Interviewer: How does a small protein grip a site that mixes a strand's polar backbone with greasy side chains and scattered charges?

Designer: It has to replace water with hydrogen bonds while fitting the nonpolar surface. That is the problem a DUF424 domain-containing protein poses for this 88-residue minibinder. All structures and outcomes here are computed predictions, not assay results.

Interviewer: The target sequence is: MLLRIHRSAENREVVGICDRELVGKTLNEGPVSISITSAFFGDTPASEEEIRRALDTSDNITMFGERCITLAIEHGAIDRESCKFVEGIPYATIIRL

The starting binder is: SNYNTYFLLLEDRSKDGKIIFLIVSIEELEEDEDEEELEETVKEFKKRAKEIAEEYSAEEAAEKLKKLAEELQEELPGYRVQYFVLVD

The predicted pose of the binder on its target:
């Protein structure tokens, strides 16, 4: 799984988490349009503990892939009903005001 | 009882060579919104966002992209639009 932490111009953390095999895909379904790149999601493997910490502390989290979604559900950060799908790939966002 | 949230992650390169990320969340506030009309609105938004990202420096593009996302909210009154603009 990949993890990258960004800071927005408003000085908020924005996090990309995805399953590594998804990098390089462009996904489109209805109004959903996603390019999964290492620029946003990173290129260095992150441990499950690093990902759990990001789920607890970050203001905005964008997640793609069954592995990272399963981890987030098990951690209690999201529920299964809040997950969406694009081309059969599960994804979720966490937006903290 | 089935409210959808739609997500856009757009990545473009500015005129001065920096990478711009535009993240948009579009949440339904009412049931049974017209998905086909939403798709058309989002298609035009993506086209405009790409034009802005490529035409300007990253700093100028970021400001214009924020305005474009705020205009998207006005076009989508049945939705809550949230956005972030990032420059790398």
């Amino acid at each position: 799984m990949l993890l990258r932490i960004h800071r927005s111009a408003e000085n908020r953390e924005v996090v990309g988490i995805c399953d590594r095999e998804l990098v390089g895909k462009t996904l489109n379904e209805g109004p959903v349009s996603i390019s999964i790149t290492s620029a946003f999601f990173g290129d260095t493997p992150a441990s499950e503990e690093e990902i759990r910490r990001a789920l607890d502390t970050s203001d905005n989290i964008t997640m793609f892939g069954e592995r990272c979604i399963t981890l987030a559900i098990e951690h209690g950060a999201i529920d299964r009903e809040s997950c969406k799908f694009v081309e059969g790939i599960p994804y979720a966002t966490i937006i903290r005001l | 009882s089935n409210y959808n949230t739609y997500f856009l992650l757009l990545e473009d390169r500015s005129k001065d060579g920096k990478i711009i990320f535009l993240i948009v969340s579009i949440e339904e506030l009412e049931e049974d919104e017209d998905e086909e009309e939403l798709e058309e609105t989002v298609k035009e938004f993506k086209k405009r966002a790409k034009e802005i990202a490529e035409e300007y420096s990253a700093e100028e593009a970021a400001e214009k992209l924020k305005k474009l996302a705020e205009e998207l909210q006005e076009e989508l009154p049945g939705y809550r639009v949230q956005y972030f603009v990032l420059v790398d």

For predicted binding, is the binder mutant E27→Q, F84→W an upgrade or a downgrade?

Designer: An upgrade, and it becomes the current lead. On binder strand 3, the larger W84 ring keeps target V14 and N60 and adds I95. Binder F7 and L9 gain backbone hydrogen bonds to target S33 and S35, respectively. Position 27 makes no lasting contact either way, so tryptophan is the likelier contributor, though neither change is isolated.

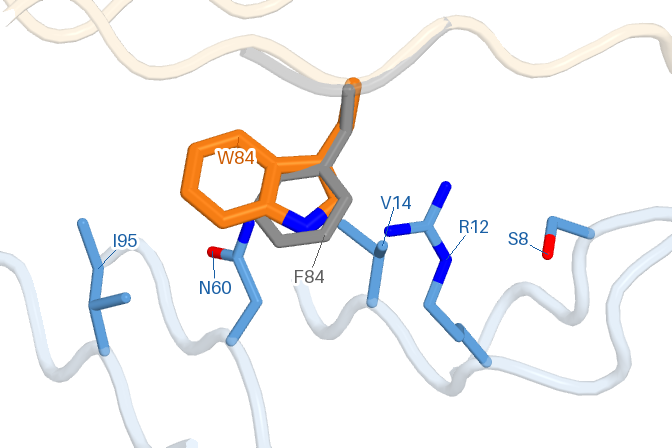
F84→W near target V14, N60 and I95, with the old side chain gray, the new orange and target residues blue. The close-ups each come from a single predicted structure, whose polar contacts are dashed; the text follows the consensus of the predictions, so the two can differ.

Interviewer: Can F21→I with E35→F out-bind the current lead?

Designer: No, it is predicted to fall far short. F21, on strand 2, lies against target H6, A39 and F40, while E35, on helix 1, meets target P31. The mutant has no reliable docked structure; isoleucine may fail to fill the ring's space.

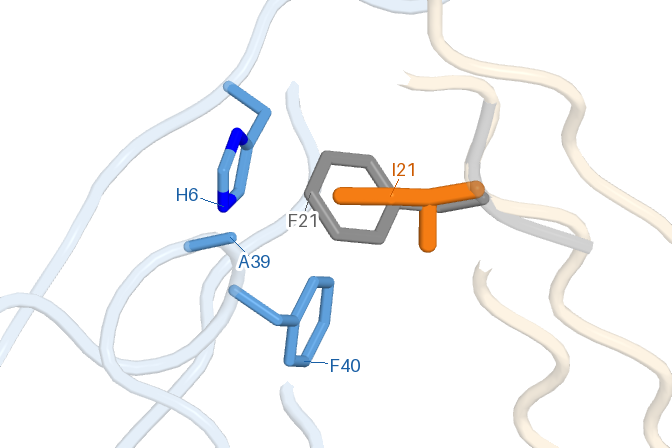
F21→I beside target H6, A39 and F40.

Interviewer: Does S25→L with D88→A help or hurt?

Designer: It hurts predicted binding. Leucine on strand 2 turns a glancing touch on target I95 into packing, but alanine removes the terminal salt bridge to target R4, and binder L9 loses its bond to target S35. Those losses may outweigh the gain.

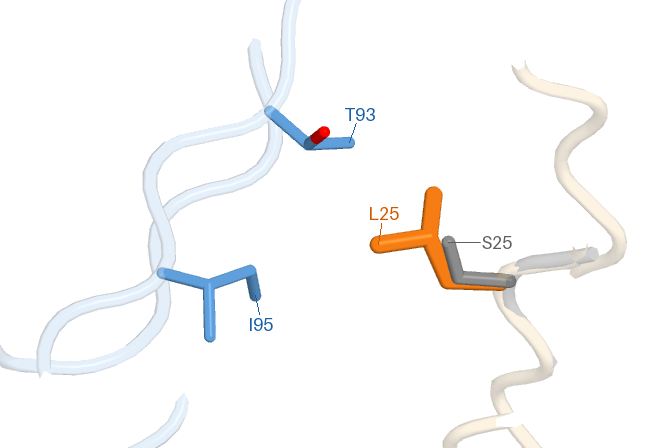
S25→L beside target T93 and I95.

Interviewer: Is Y6→N with F21→Y an upgrade or a downgrade?

Designer: A predicted downgrade. Y6, on strand 1, covers target P31 and V32, which small, polar asparagine may do poorly. Tyrosine at 21 adds a hydroxyl in largely nonpolar surroundings. The mutant's placement is uncertain, so both explanations are guesses.

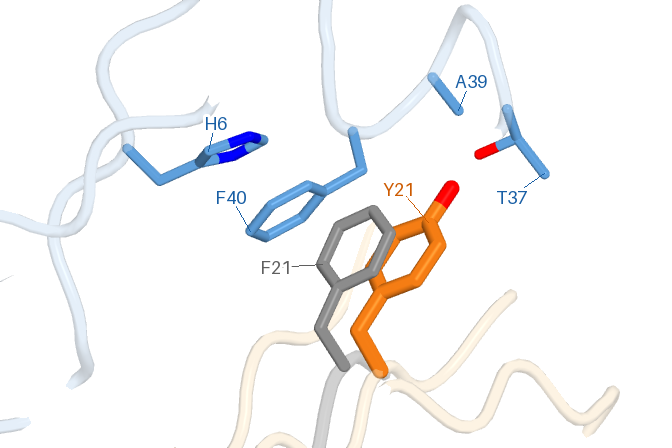
F21→Y beside target H6, A39 and F40.

Interviewer: Can E11→D with K46→Q out-bind the current lead?

Designer: No, it falls short in the prediction. Position 11 on strand 1 and position 46 on helix 1 keep their respective hydrogen bonds to target T37 and S33 but lose their packing. Binder L9 also loses both backbone bonds. Side-chain length may help seat the strand.

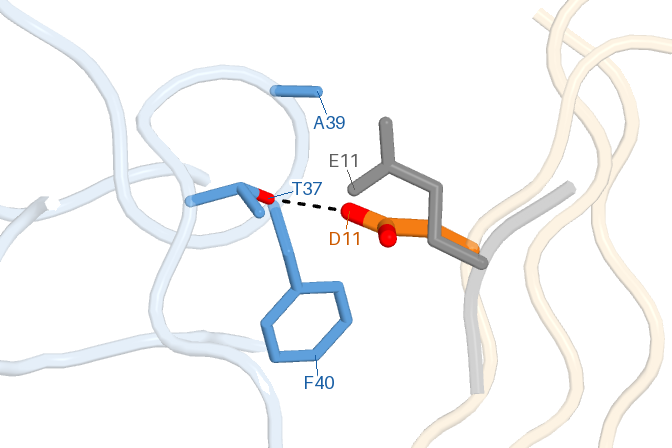
E11→D beside target T37, A39 and F40.

Interviewer: Does E11→S with F21→Y help or hurt?

Designer: It is predicted to hurt badly, leaving no dependable bound arrangement. Serine may be too short to reach target T37, though the tyrosine could share the blame.

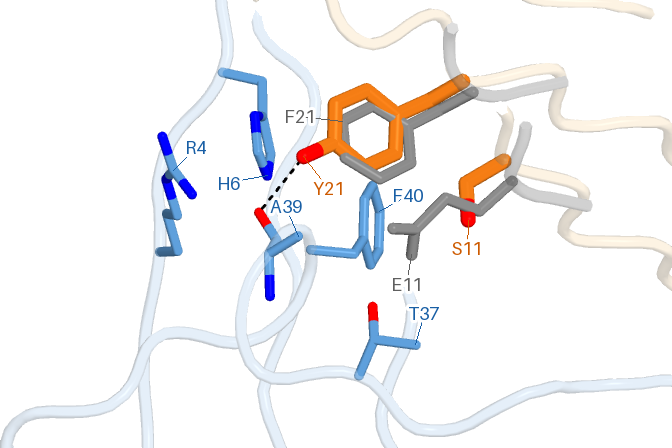
F21→Y and E11→S near target H6, T37 and F40.

Interviewer: L9→K with K46→Q: upgrade or downgrade?

Designer: A computed downgrade. L9, on strand 1, nestles among target I34, F40 and F41. Lysine keeps only F40, the backbone bonds to target S33 and S35 vanish, and binder Q46 disengages. A charge probably suits this greasy patch poorly.

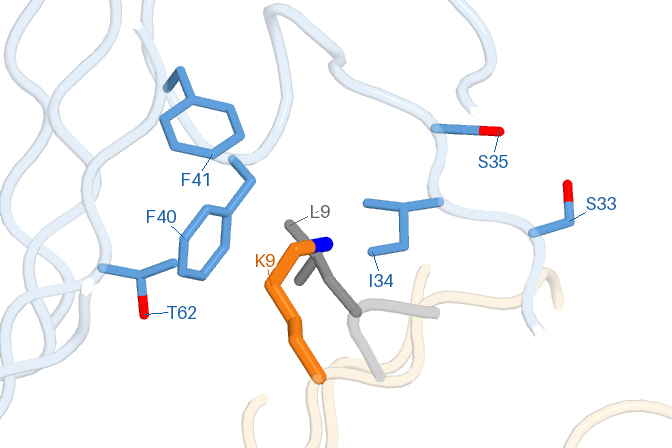
L9→K beside target I34, F40 and F41.

Interviewer: Can Y6→E with E11→N out-bind the current lead?

Designer: No, it is expected to fall short. It gives up the ring against target P31 and V32 and shortens the side chain reaching target T37. Either could matter, but the new contacts are unresolved.

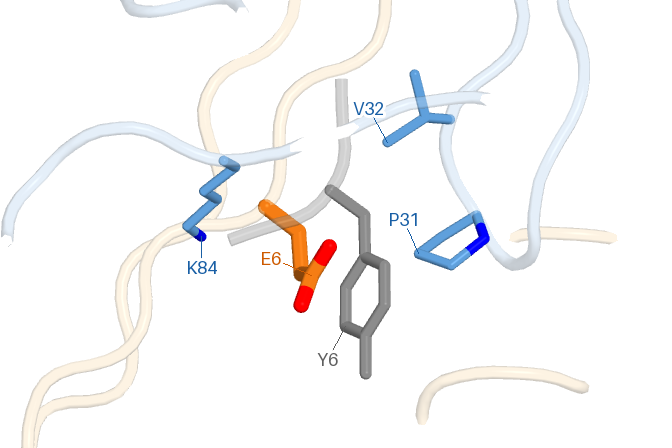
Y6→E near target P31, V32 and K84.

Interviewer: Does L9→F with W84→F help or hurt?

Designer: It hurts greatly in the modelling, which yields no trustworthy complex. Phenylalanine at 9 may crowd target I34, F40 and F41, while the reversion at 84 removes the larger ring that reaches target I95.

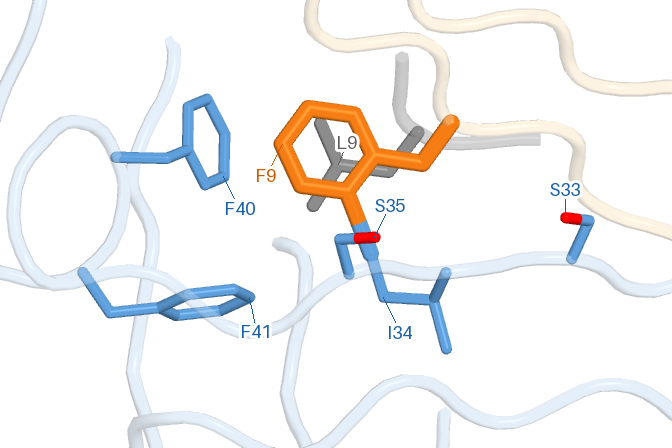
L9→F beside target I34, F40 and F41.

Interviewer: Is E39→D with L86→Y an upgrade or a downgrade?

Designer: A large predicted downgrade. E39, on helix 1, touches target G30, and L86, on strand 3, fits against target H6, S8 and V14. Tyrosine may be too bulky there, although the mutant cannot be placed with confidence.

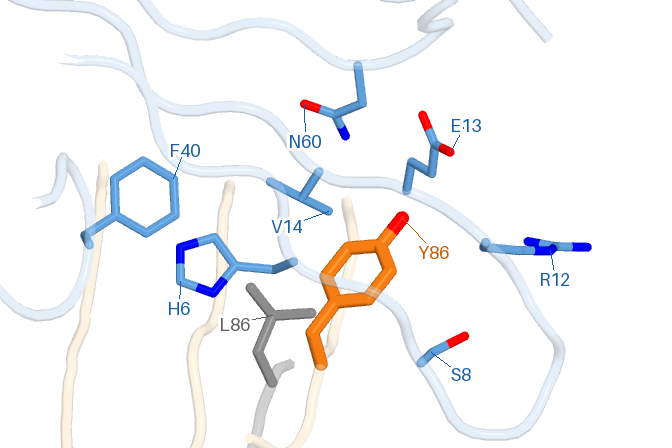
L86→Y beside target H6, S8 and V14.

Interviewer: Can L9→N with E11→A out-bind the current lead?

Designer: No, its predicted binding is far weaker, with no settled docking. Asparagine would put a polar amide by target F40 and F41, and alanine's side chain cannot hydrogen-bond to target T37.

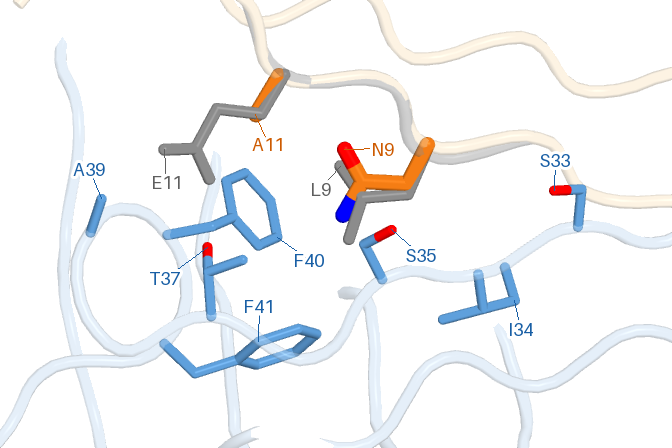
L9→N and E11→A near target T37, F40 and F41.

Interviewer: Does L38→Y with L86→G help or hurt?

Designer: It hurts severely, as computed. L38, on helix 1, rests on target P31, where tyrosine needs more room. Glycine removes the side chain covering target H6, S8 and V14 and may loosen strand 3. No reliable structure separates these possibilities.

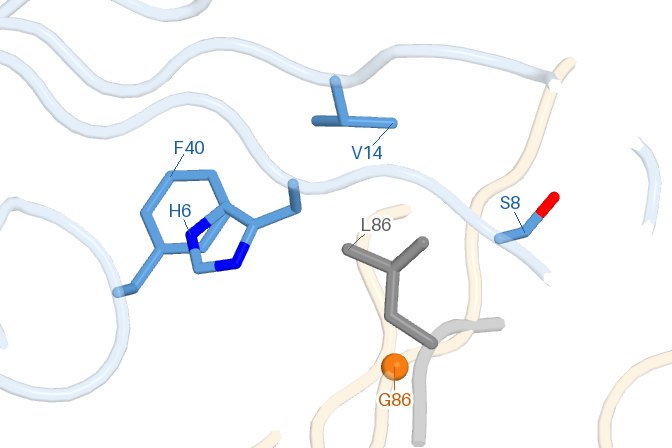
L86→G beside target H6, S8 and V14.

Interviewer: L9→S with D88→E: upgrade or downgrade?

Designer: A modelled downgrade. Serine offers little to leucine's hydrophobic patch. Glutamate keeps the charge that pairs with target R4, but the docking is too uncertain to say whether the bridge survives.

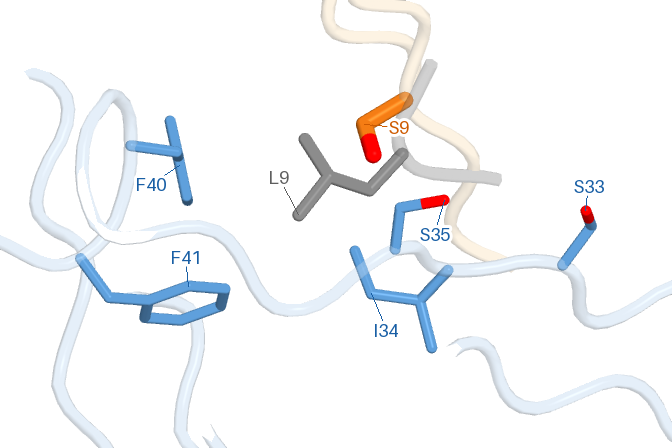
L9→S beside target I34, F40 and F41.

Interviewer: Can L9→R with D88→Y out-bind the current lead?

Designer: No, it trails far behind in the prediction and finds no clear binding position. Arginine would bring charge to the nonpolar patch, while tyrosine removes the acidic partner of target R4.

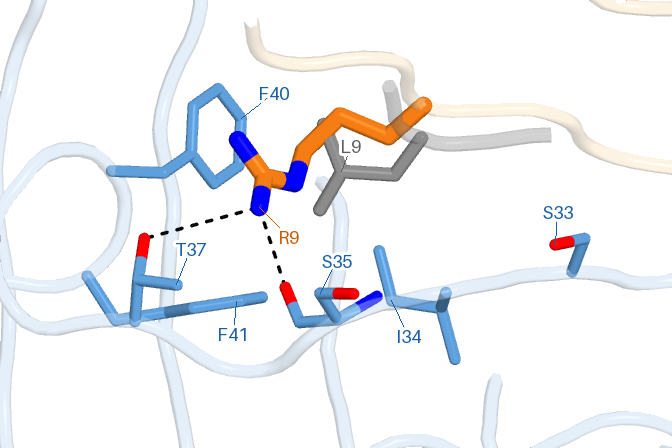
L9→R beside target I34, F40 and F41.

Interviewer: Does Y6→S with L86→Y help or hurt?

Designer: It is predicted to hurt. Lost cover over target P31 and V32, or crowding near target V14, could explain that, but the mutant's contacts remain unknown.

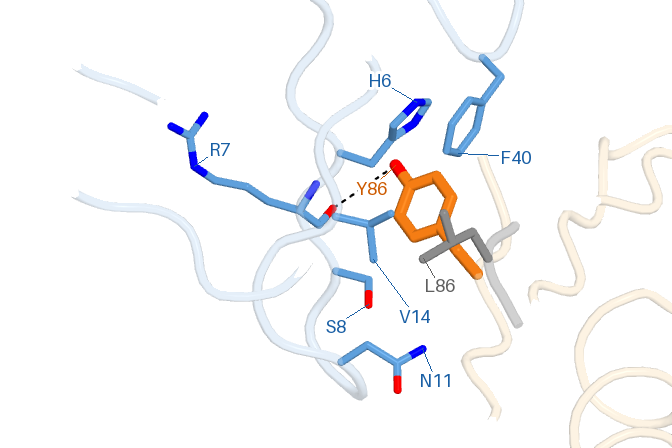
L86→Y near target H6, S8 and V14.

Interviewer: Is F7→L with V87→E an upgrade or a downgrade?

Designer: A large predicted upgrade, so both changes join the current lead. On strand 1, L7 keeps the backbone bond to target S33 and packing with I34 and T93, trading T62 and F64 for Y91. Leucine may fit this hollow better. Position 87, on strand 3, has no persistent contact before or after, but could act through the binder's fold.

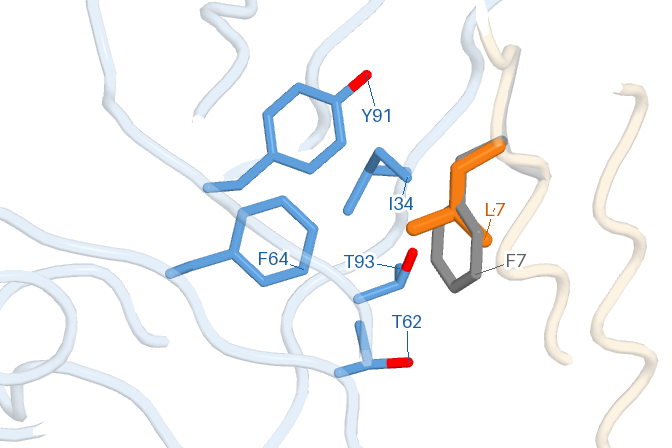
F7→L among target I34, T62, F64, Y91 and T93.

Interviewer: Can L7→F with W84→A out-bind this current lead?

Designer: No, it is expected to fall far short. F7 regains target T62 and F64 but loses I34, and A84 only grazes target V14 and N60. Binder L9 loses its bond to target S35, and gains elsewhere apparently fail to compensate. Either change could be responsible.

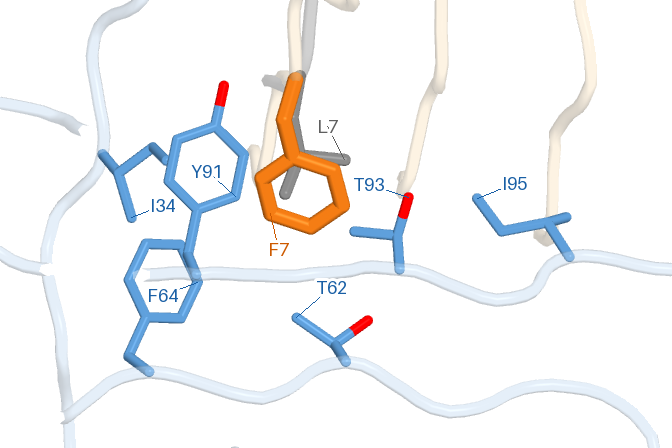
L7→F among target I34, T62, F64, Y91 and T93.

Interviewer: Does D32→E with A58→V help or hurt?

Designer: It sharply hurts predicted binding. Neither loop position 32 nor position 58 on helix 2 steadily touches the target, before or after, and binder E39 even gains target P31. The contacts do not explain this result.

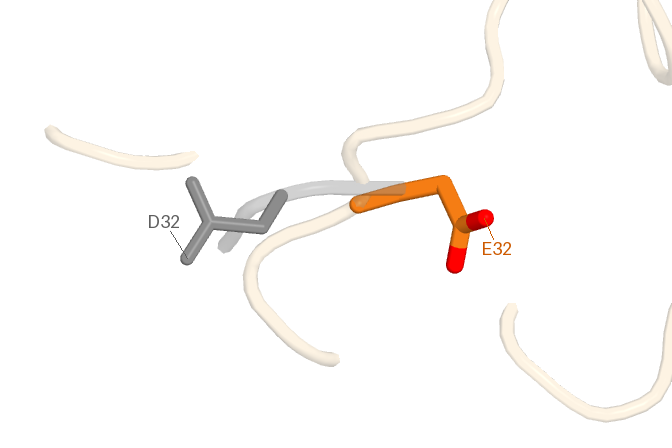
D32→E, with no target residue close enough to draw.

Interviewer: L9→Y with F21→L: upgrade or downgrade?

Designer: A steep predicted downgrade, without a credible docked structure. Both original residues press against target F40, so enlarging one and shrinking the other may spoil a shared fit.

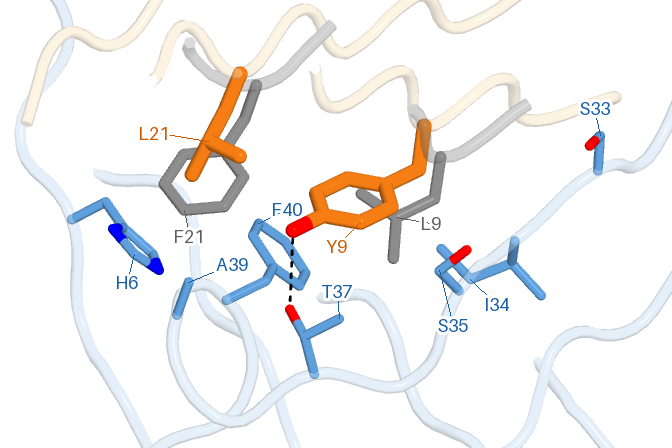
L9→Y and F21→L near target H6, I34, A39 and F40.

Interviewer: Which design comes out best overall?

Designer: The one carrying F7→L, E27→Q, F84→W and V87→E. Its interface is confidently modelled, and it is predicted to bind far better than the start.

Its sequence is: SNYNTYLLLLEDRSKDGKIIFLIVSIQELEEDEDEEELEETVKEFKKRAKEIAEEYSAEEAAEKLKKLAEELQEELPGYRVQYWVLED

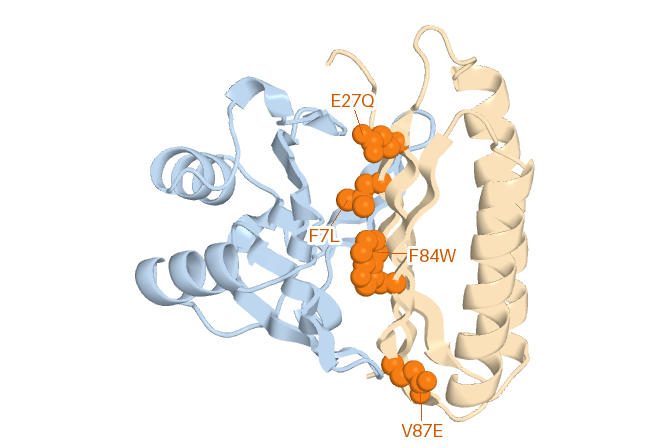
The final complex, with the target pale blue, the binder pale orange and side chains that differ from the start as orange spheres.

Interviewer: So what does this target want from a binder?

Designer: The predictions favor a strand whose backbone pairs with target S33 and S35, with leucine at 7 facing target I34, Y91 and T93, and leucine at 9 facing target I34, F40 and F41. Around it they favor binder Y6 over target P31 and V32, binder F21 against target F40, and binder W84 and L86 around target V14. Long polar side chains at 11 and 46 reach target T37 and S33, and an acid at 88 meets target R4.

They disfavor polar, charged or aromatic replacements at 9, losing the rings at 6, 21 or 84, adding a hydroxyl at 21, and tyrosine or glycine at 86. Because every mutant pairs two changes, each preference for a single position remains an inference.